Q: The target is Cysteine-rich CPCC domain-containing protein.

Target sequence: MDTLARVRCLCCGFKTLDIPDSLGLCPVCWWQDDGQDDSDADVVRGTVNGELSLAEARNNFQVYGAAHQRFVSHVRKPLAVEV

Starting nanobody sequence: EVQLVESGGGLVQPGGSLRLSCAASGFTISNDLMYWVRQAPGKGLEWVATINGKRGTTYYVDSVKGRFTISRDNAKKSLYLQMNSLRAEDTAVYYCARIREYGGGPSDSLEGILYRGQGTLVTVSS

Predicted starting complex, target first:
Amino acid sequence: MDTLARVRCLCCGFKTLDIPDSLGLCPVCWWQDDGQDDSDADVVRGTVNGELSLAEARNNFQVYGAAHQRFVSHVRKPLAVEV
Amino acid sequence: EVQLVESGGGLVQPGGSLRLSCAASGFTISNDLMYWVRQAPGKGLEWVATINGKRGTTYYVDSVKGRFTISRDNAKKSLYLQMNSLRAEDTAVYYCARIREYGGGPSDSLEGILYRGQGTLVTVSS
């Protein structure tokens, strides 16, 4: 694991990603960085995140600790360096 | 129907240059993330570069920074990769790519999440 934190995941806010817009899969929340940001957060793009918009994924993270309830078994708590 | 066609590969000596082209159809290239990825003989698919058409930003894997430049021409619906100071380790089949419309959910496998063309071979050898 590279110890130099890179970029914050737009769903959970932790520094889990290497490079913006490079399809990084966040291990803390299971959101995949498809280039969606605050400007289109309510849009369902229908690609790697399927039926989830960023806004819905953020709400799910607050409720379930993951971008969707179905991902709860895949995620982990953030590392100290990712905060 | 989305189609991606790569061209411009060939044999080049170390230190040389090549410019790869990708003709895109069936979508609006200016509104989307586009990628160059490559596959060396016997290896998995490696991400090389990203261009974000909406924000006009570019990103590169560390091994090619300063040597490769991704660019696009929206009027020609084309994506380009300018490769300078080529090294033997750059030998690979190069693909332009975009995210699949039906990705089946999150994945750490580029082959599972990217739609790519047939590729163009770049060989860097003395």

All structures and binding outcomes here are computed predictions, and none has been measured.

The first round is Y35R, numbering sequentially along each chain. The binder's Y35, in CDR1, hydrogen-bonds to the backbone of target D21 and rests against target L23. Is the mutation bad news for predicted binding?

A: Yes, predicted binding suffers. The arginine cannot be placed reliably, but its charge may be a poor match for the target's nonpolar L23. The starting design remains the current lead.

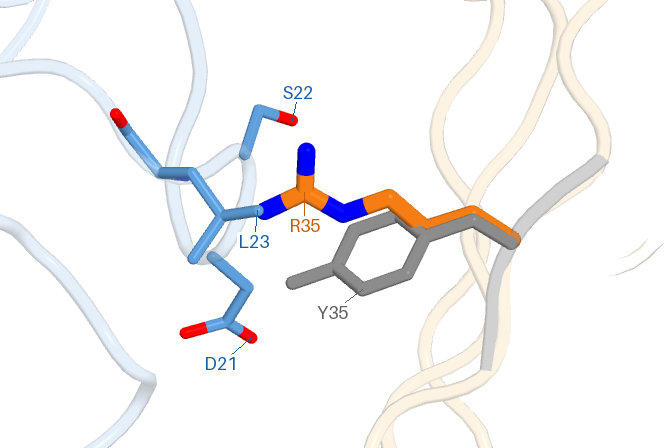
Y35R laid onto the earlier design's pose, with the old side chain gray, the new one orange and target D21, S22 and L23 blue. Only one of the repeated predictions is pictured each time, with dashes for its possible hydrogen bonds; the text goes by what most predictions agree on, which may be fewer bonds.

Q: Y35L/P106F replaces the same tyrosine along with a CDR3 proline that sits against target W30 and F71. What's the binding verdict?

A: Indifferent: no real change is predicted, and the pair is not kept. Neither new residue has a dependable position, so both may be tolerated or one may offset the other.

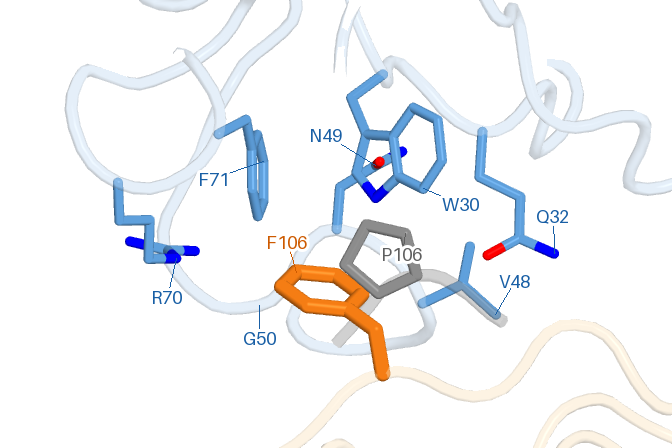
P106F with target residues including W30, Q32, V48 and F71.

Q: In CDR3, I113 touches target L23 and V48. In which direction does I113L push binding?

A: Nowhere; predicted binding stays about level. Leucine keeps both contacts and also reaches target Q32, which suggests that either hydrophobic isomer fits. The current lead keeps I113.

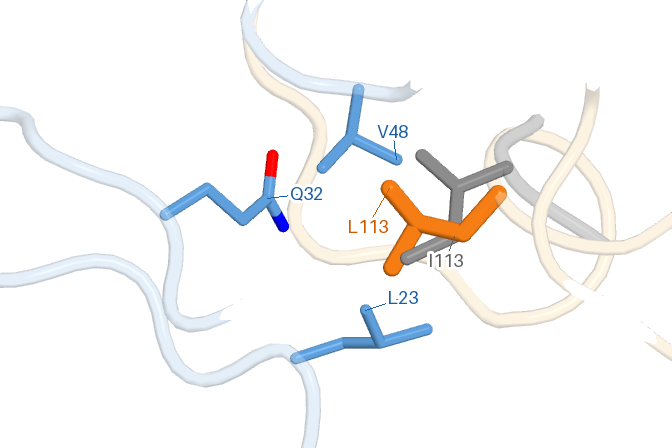
I113L with target L23, Q32 and V48.

Q: P106V changes only the proline lying against target W30 and F71. Does it give better affinity than the current lead has?

A: No, poorer predicted affinity. The valine's placement is uncertain. Proline restricts the backbone, and it may shape the loop against those aromatic rings in a way valine cannot.

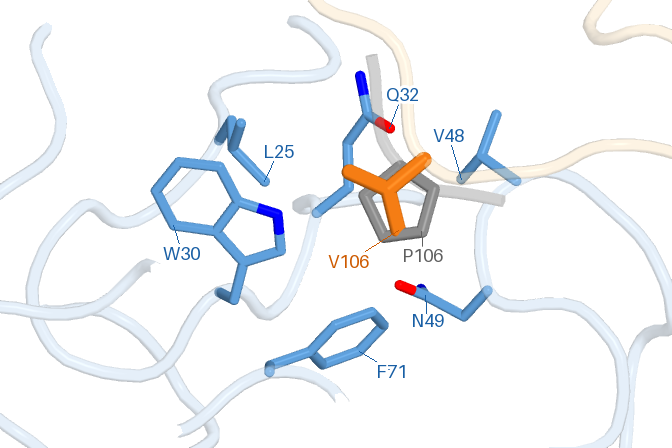
P106V with target residues including W30, Q32 and F71.

Q: Y59V shrinks a CDR2 residue that lies along target I19, P20 and D21. What is the consequence for binding?

A: Essentially unaltered binding is predicted, so Y59 stays. Valine holds target I19 and P20 but loses D21, while binder L33 gains target G35. The nonpolar contacts may be what matters most at position 59.

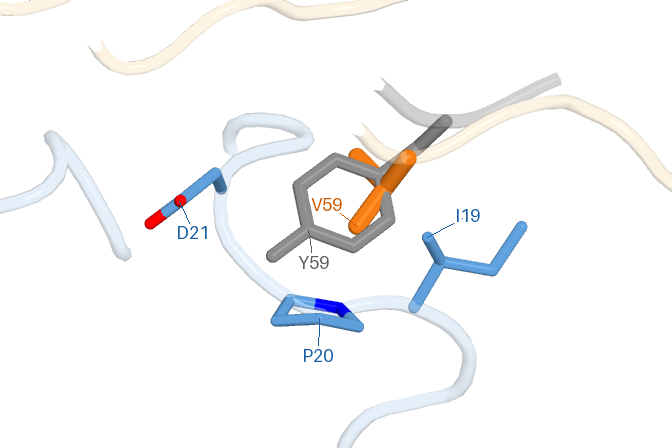
Y59V beside target I19, P20 and D21.

Q: R55, also in CDR2, forms a salt bridge with target D37. Can you tell me whether R55K damages the interface?

A: It likely benefits binding, according to the prediction, and this variant becomes the current lead. Lysine bridges to both D21 and D37 of the target. Elsewhere, binder T50 gains a hydrogen bond to target S22, and binder Y102 forms a backbone-to-backbone hydrogen bond with target G46. The more compact charged group may fit better between the aspartates.

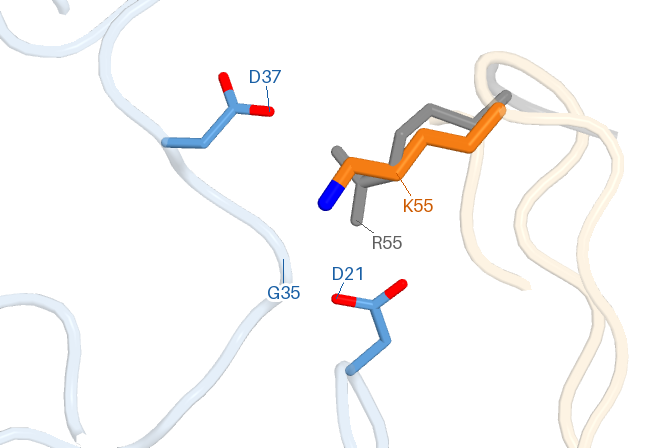
R55K with target D21, G35 and D37.

Q: Y35W/G105F enlarges the tyrosine that contacts target L23 and the D21 backbone, plus a CDR3 glycine that grazes target V48. Is that bad news for binding?

A: Yes, modelled binding suffers. Tryptophan preserves the tyrosine's contacts, the phenylalanine only brushes target Q32, T47 and V48, and binder T50 loses its bond to target S22. The added bulk seems to buy little, though neither mutation can be blamed alone.

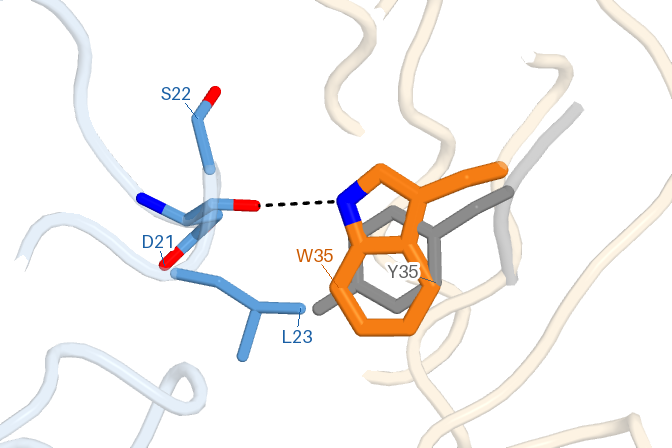
Y35W with target D21, S22 and L23.

Q: D108 in CDR3 makes only glancing contact with target L25. What's the verdict on D108G?

A: Unfavorable: weaker binding is predicted. Glycine has the same marginal contact, so the contacts don't explain the loss. A more flexible loop is one possibility.

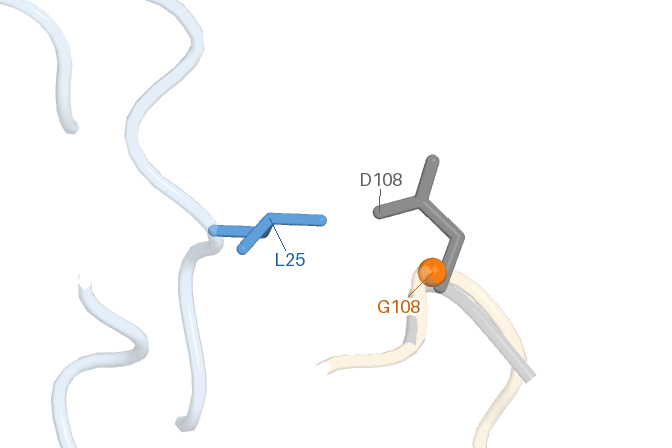
D108G near target L25.

Q: Next door, the binder's S107 hydrogen-bonds through its backbone to target Q32. Which way does S107R push binding?

A: Steeply downward in the prediction, with no trustworthy placement for the arginine. A backbone bond needs the loop close to the target, which may leave too little room for a long side chain.

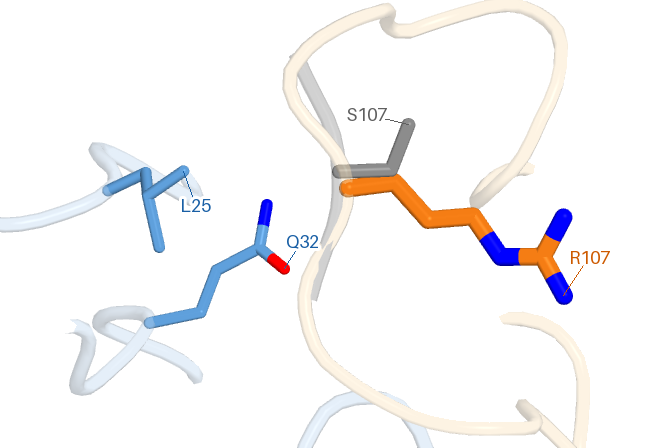
S107R with target L25 and Q32.

Q: I99 in CDR3 nestles against target L23, D34, T47 and V48. Does I99L give better affinity than the current lead has?

A: Yes, better predicted affinity, and the current lead now carries R55K/I99L. Leucine touches the same residues, while binder L33 loses contact with target D21 and binder Y35 loses its bond to the D21 backbone. Those changes don't account for the gain, though leucine's different branching may fit the surface more comfortably.

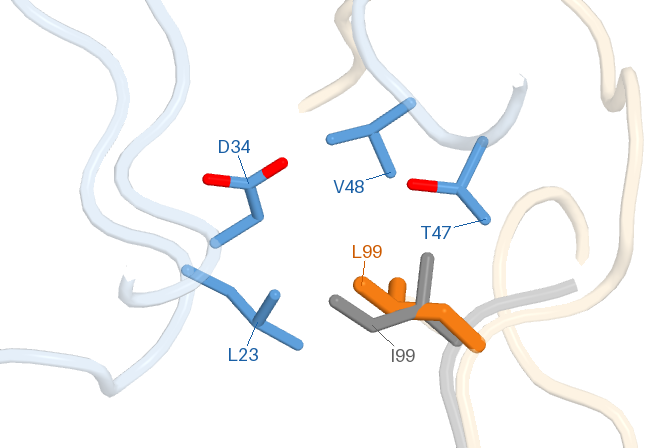
I99L with target L23, D34, T47 and V48.

Q: The binder's Y35 now just leans on target L23. How would you sum up Y35N?

A: Reduced binding is predicted. Asparagine hardly reaches target L23. Binder L33, N52 and Y59 pick up interactions with target D21, but binder W47 loses target S22, and binder T50 loses both D21 and S22. A small polar residue probably covers L23 poorly and lets its neighbors shift.

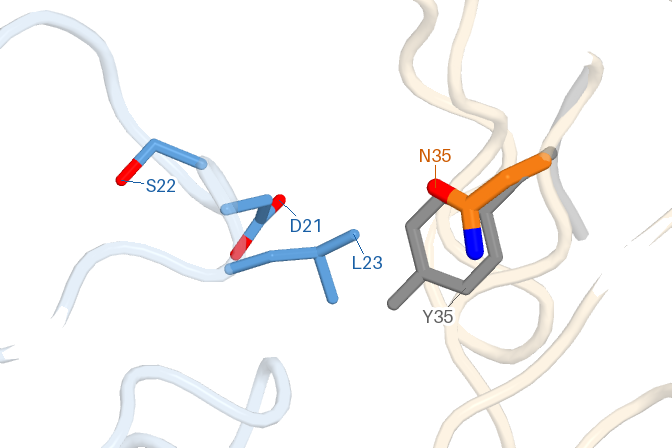
Y35N with target D21, S22 and L23.

Q: S107L returns to the serine whose backbone bonds to target Q32. Does it damage the interface?

A: Yes, binding is expected to suffer badly. Leucine lies against target W30 and H74, and the bond to Q32 is gone. Since arginine also fares poorly, the likely trouble is that larger side chains, charged or not, displace this stretch of backbone.

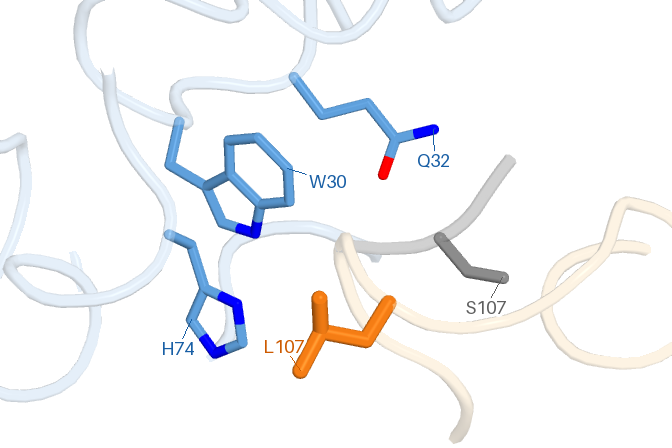
S107L with target W30, Q32 and H74.

Q: L33K/G103Y alters a CDR1 leucine that touches target D34 and a CDR3 glycine that skims target T47. Bad news for binding?

A: Yes, predicted binding falls sharply. Neither new side chain can be located with confidence, and this round alone cannot say which is responsible.

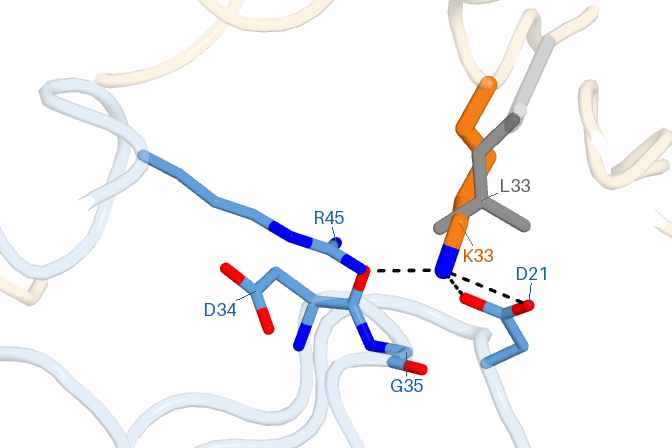
L33K with target D21, D34, G35 and R45.

Q: K54 in CDR2 hydrogen-bonds to target S39, and binder I113 rests on target L23 and V48. What's the verdict on K54G/I113Y?

A: Strongly unfavorable: much weaker predicted binding, with the geometry at both sites unresolved. Glycine removes the lysine side chain, and tyrosine may crowd a spot that accepts isoleucine or leucine, but their effects can't be separated.

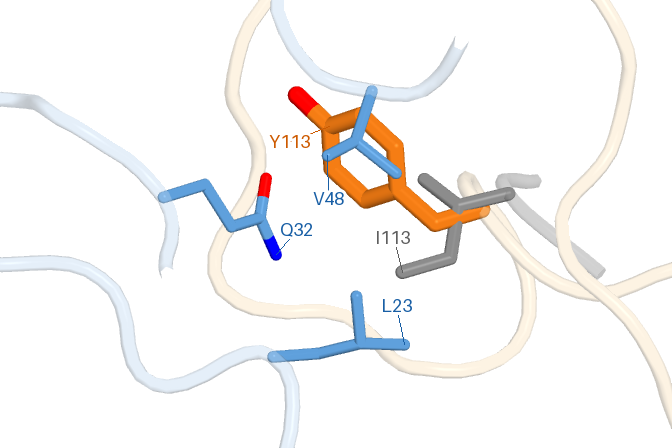
I113Y with target L23, Q32 and V48.

Q: Where does L33K alone push binding, replacing the leucine next to target D34?

A: Far downward, by the prediction, so it is enough to cause a large loss without G103Y. The lysine has no reliable placement. Despite the target's nearby aspartates, its charge may be costly to bury or too close to target R45.

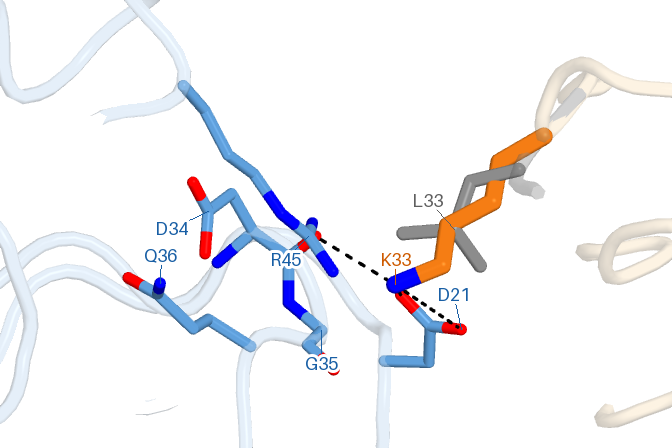
L33K with target D21, D34, G35, Q36 and R45.

Q: R100H/L110W changes CDR3 residues in faint contact with the target, R100 with its G46 and T47, and L110 with its L23. Does the pair improve on the current lead's affinity?

A: No, the computed affinity is far poorer. Neither replacement settles into a clear position, and such light original contacts don't explain the drop. One or both of the old residues may support the loop's shape.

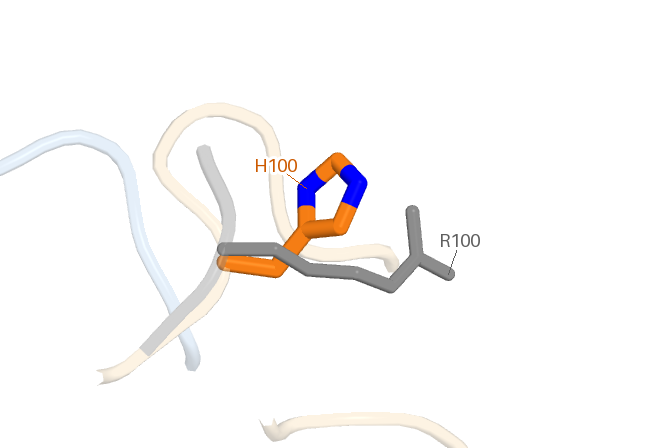
R100H, with no target residue close enough to be drawn.

Q: In CDR3, Y102 lies against target G46 and bonds to it backbone to backbone, while P106 meets target W30 and F71. What is the consequence of Y102D/P106G?

A: Greatly reduced binding is predicted, and the new contacts are uncertain. Glycine gives up proline's rigidity and nonpolar surface, while aspartate puts a charge in place of an aromatic ring. Either could unsettle the loop.

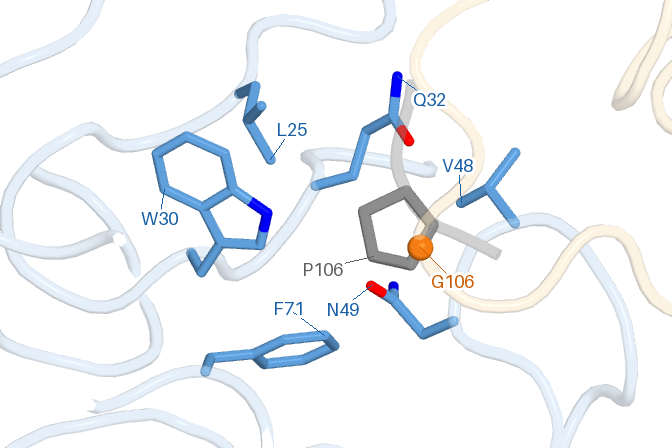
P106G with target residues including W30, Q32 and F71.

Q: Y59W puts a larger ring where the binder's tyrosine meets target I19, P20 and D21. Can you tell me whether it damages the interface?

A: Yes, predicted binding likely suffers a great deal. Tryptophan keeps target I19 and P20 but loses D21, and binder K55 loses its salt bridge to D21 too. Valine gives up its D21 contact harmlessly in the starting design, so the likelier problem is bulk disturbing the arrangement around K55.

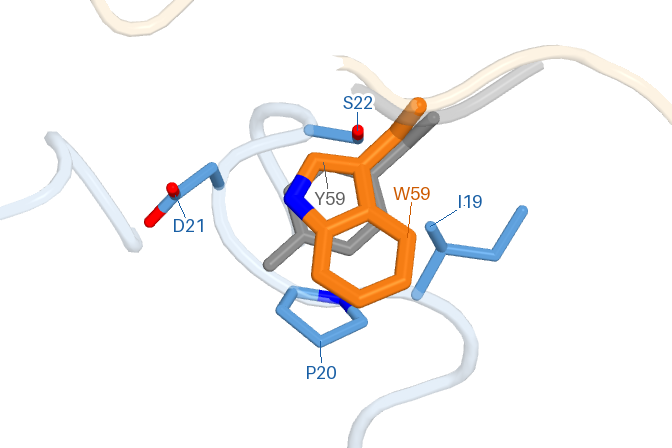
Y59W with target I19, P20, D21 and S22.

Q: L33H/G112A replaces the leucine touching target D34 and a CDR3 glycine with no consistent target contact. Is it bad news for binding?

A: No, good news: predicted binding rises, and both mutations join the current lead. Histidine hydrogen-bonds to target D21 and rests against G35, while alanine still makes no lasting contact. Binder T50 trades its bond to target S22 for one to the D21 backbone, binder Y102 gains target G50, and binder L110 settles onto target L23. Binder N52 and K54 lose their bonds to target D21 and S39, respectively.

Histidine may offer a hydrogen bond without lysine's full charge, and alanine may steady CDR3, but neither can take the credit alone.

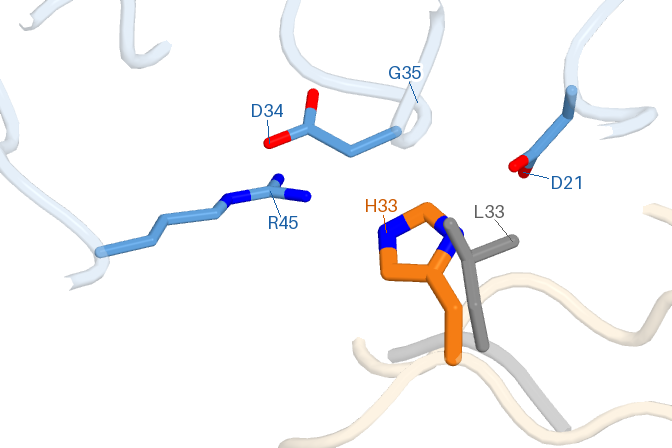
L33H with target D21, D34, G35 and R45.

Q: Which design comes out best overall?

A: The one carrying L33H/R55K/I99L/G112A. It is predicted to bind far better than the starting design, and its modelled interface is moderately confident.

Its sequence is: EVQLVESGGGLVQPGGSLRLSCAASGFTISNDHMYWVRQAPGKGLEWVATINGKKGTTYYVDSVKGRFTISRDNAKKSLYLQMNSLRAEDTAVYYCARLREYGGGPSDSLEAILYRGQGTLVTVSS

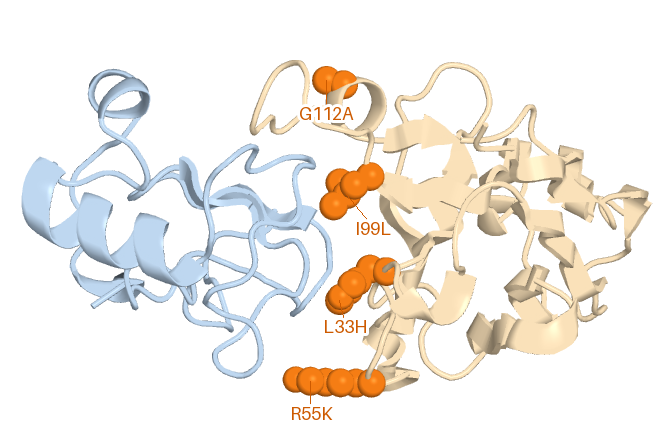
The whole final complex, with the target pale blue, the binder pale orange and the side chains that differ from the start as orange spheres.

Q: What does this target want from a binder?

A: The predictions favor hydrophobic cover for target L23 and V48. Binder Y35, L99, L110, I113 and L114 gather around L23, with L99 and I113 also reaching V48. Leucine is preferred to isoleucine at 99, either serves at 113, and tyrosine does better than arginine or asparagine at 35.

Around the target's acidic loops, they favor well-placed polar partners: lysine at 55 for target D37, and T50 and histidine at 33 for target D21, though that histidine is seen only together with A112. Nearby, binder W47 and Y59 cover target I19, and the framework's D62 forms a salt bridge with target R6.

Along CDR3, they favor keeping proline at 106 against target W30 and F71, a small serine at 107 with its backbone bonded to target Q32, and Y102 with its backbone bonded to target G46.

They argue against lysine at 33, tryptophan at 59 and large side chains at 107. Even CDR3 positions that scarcely meet the target call for care, since D108G and R100H/L110W both lower predicted binding.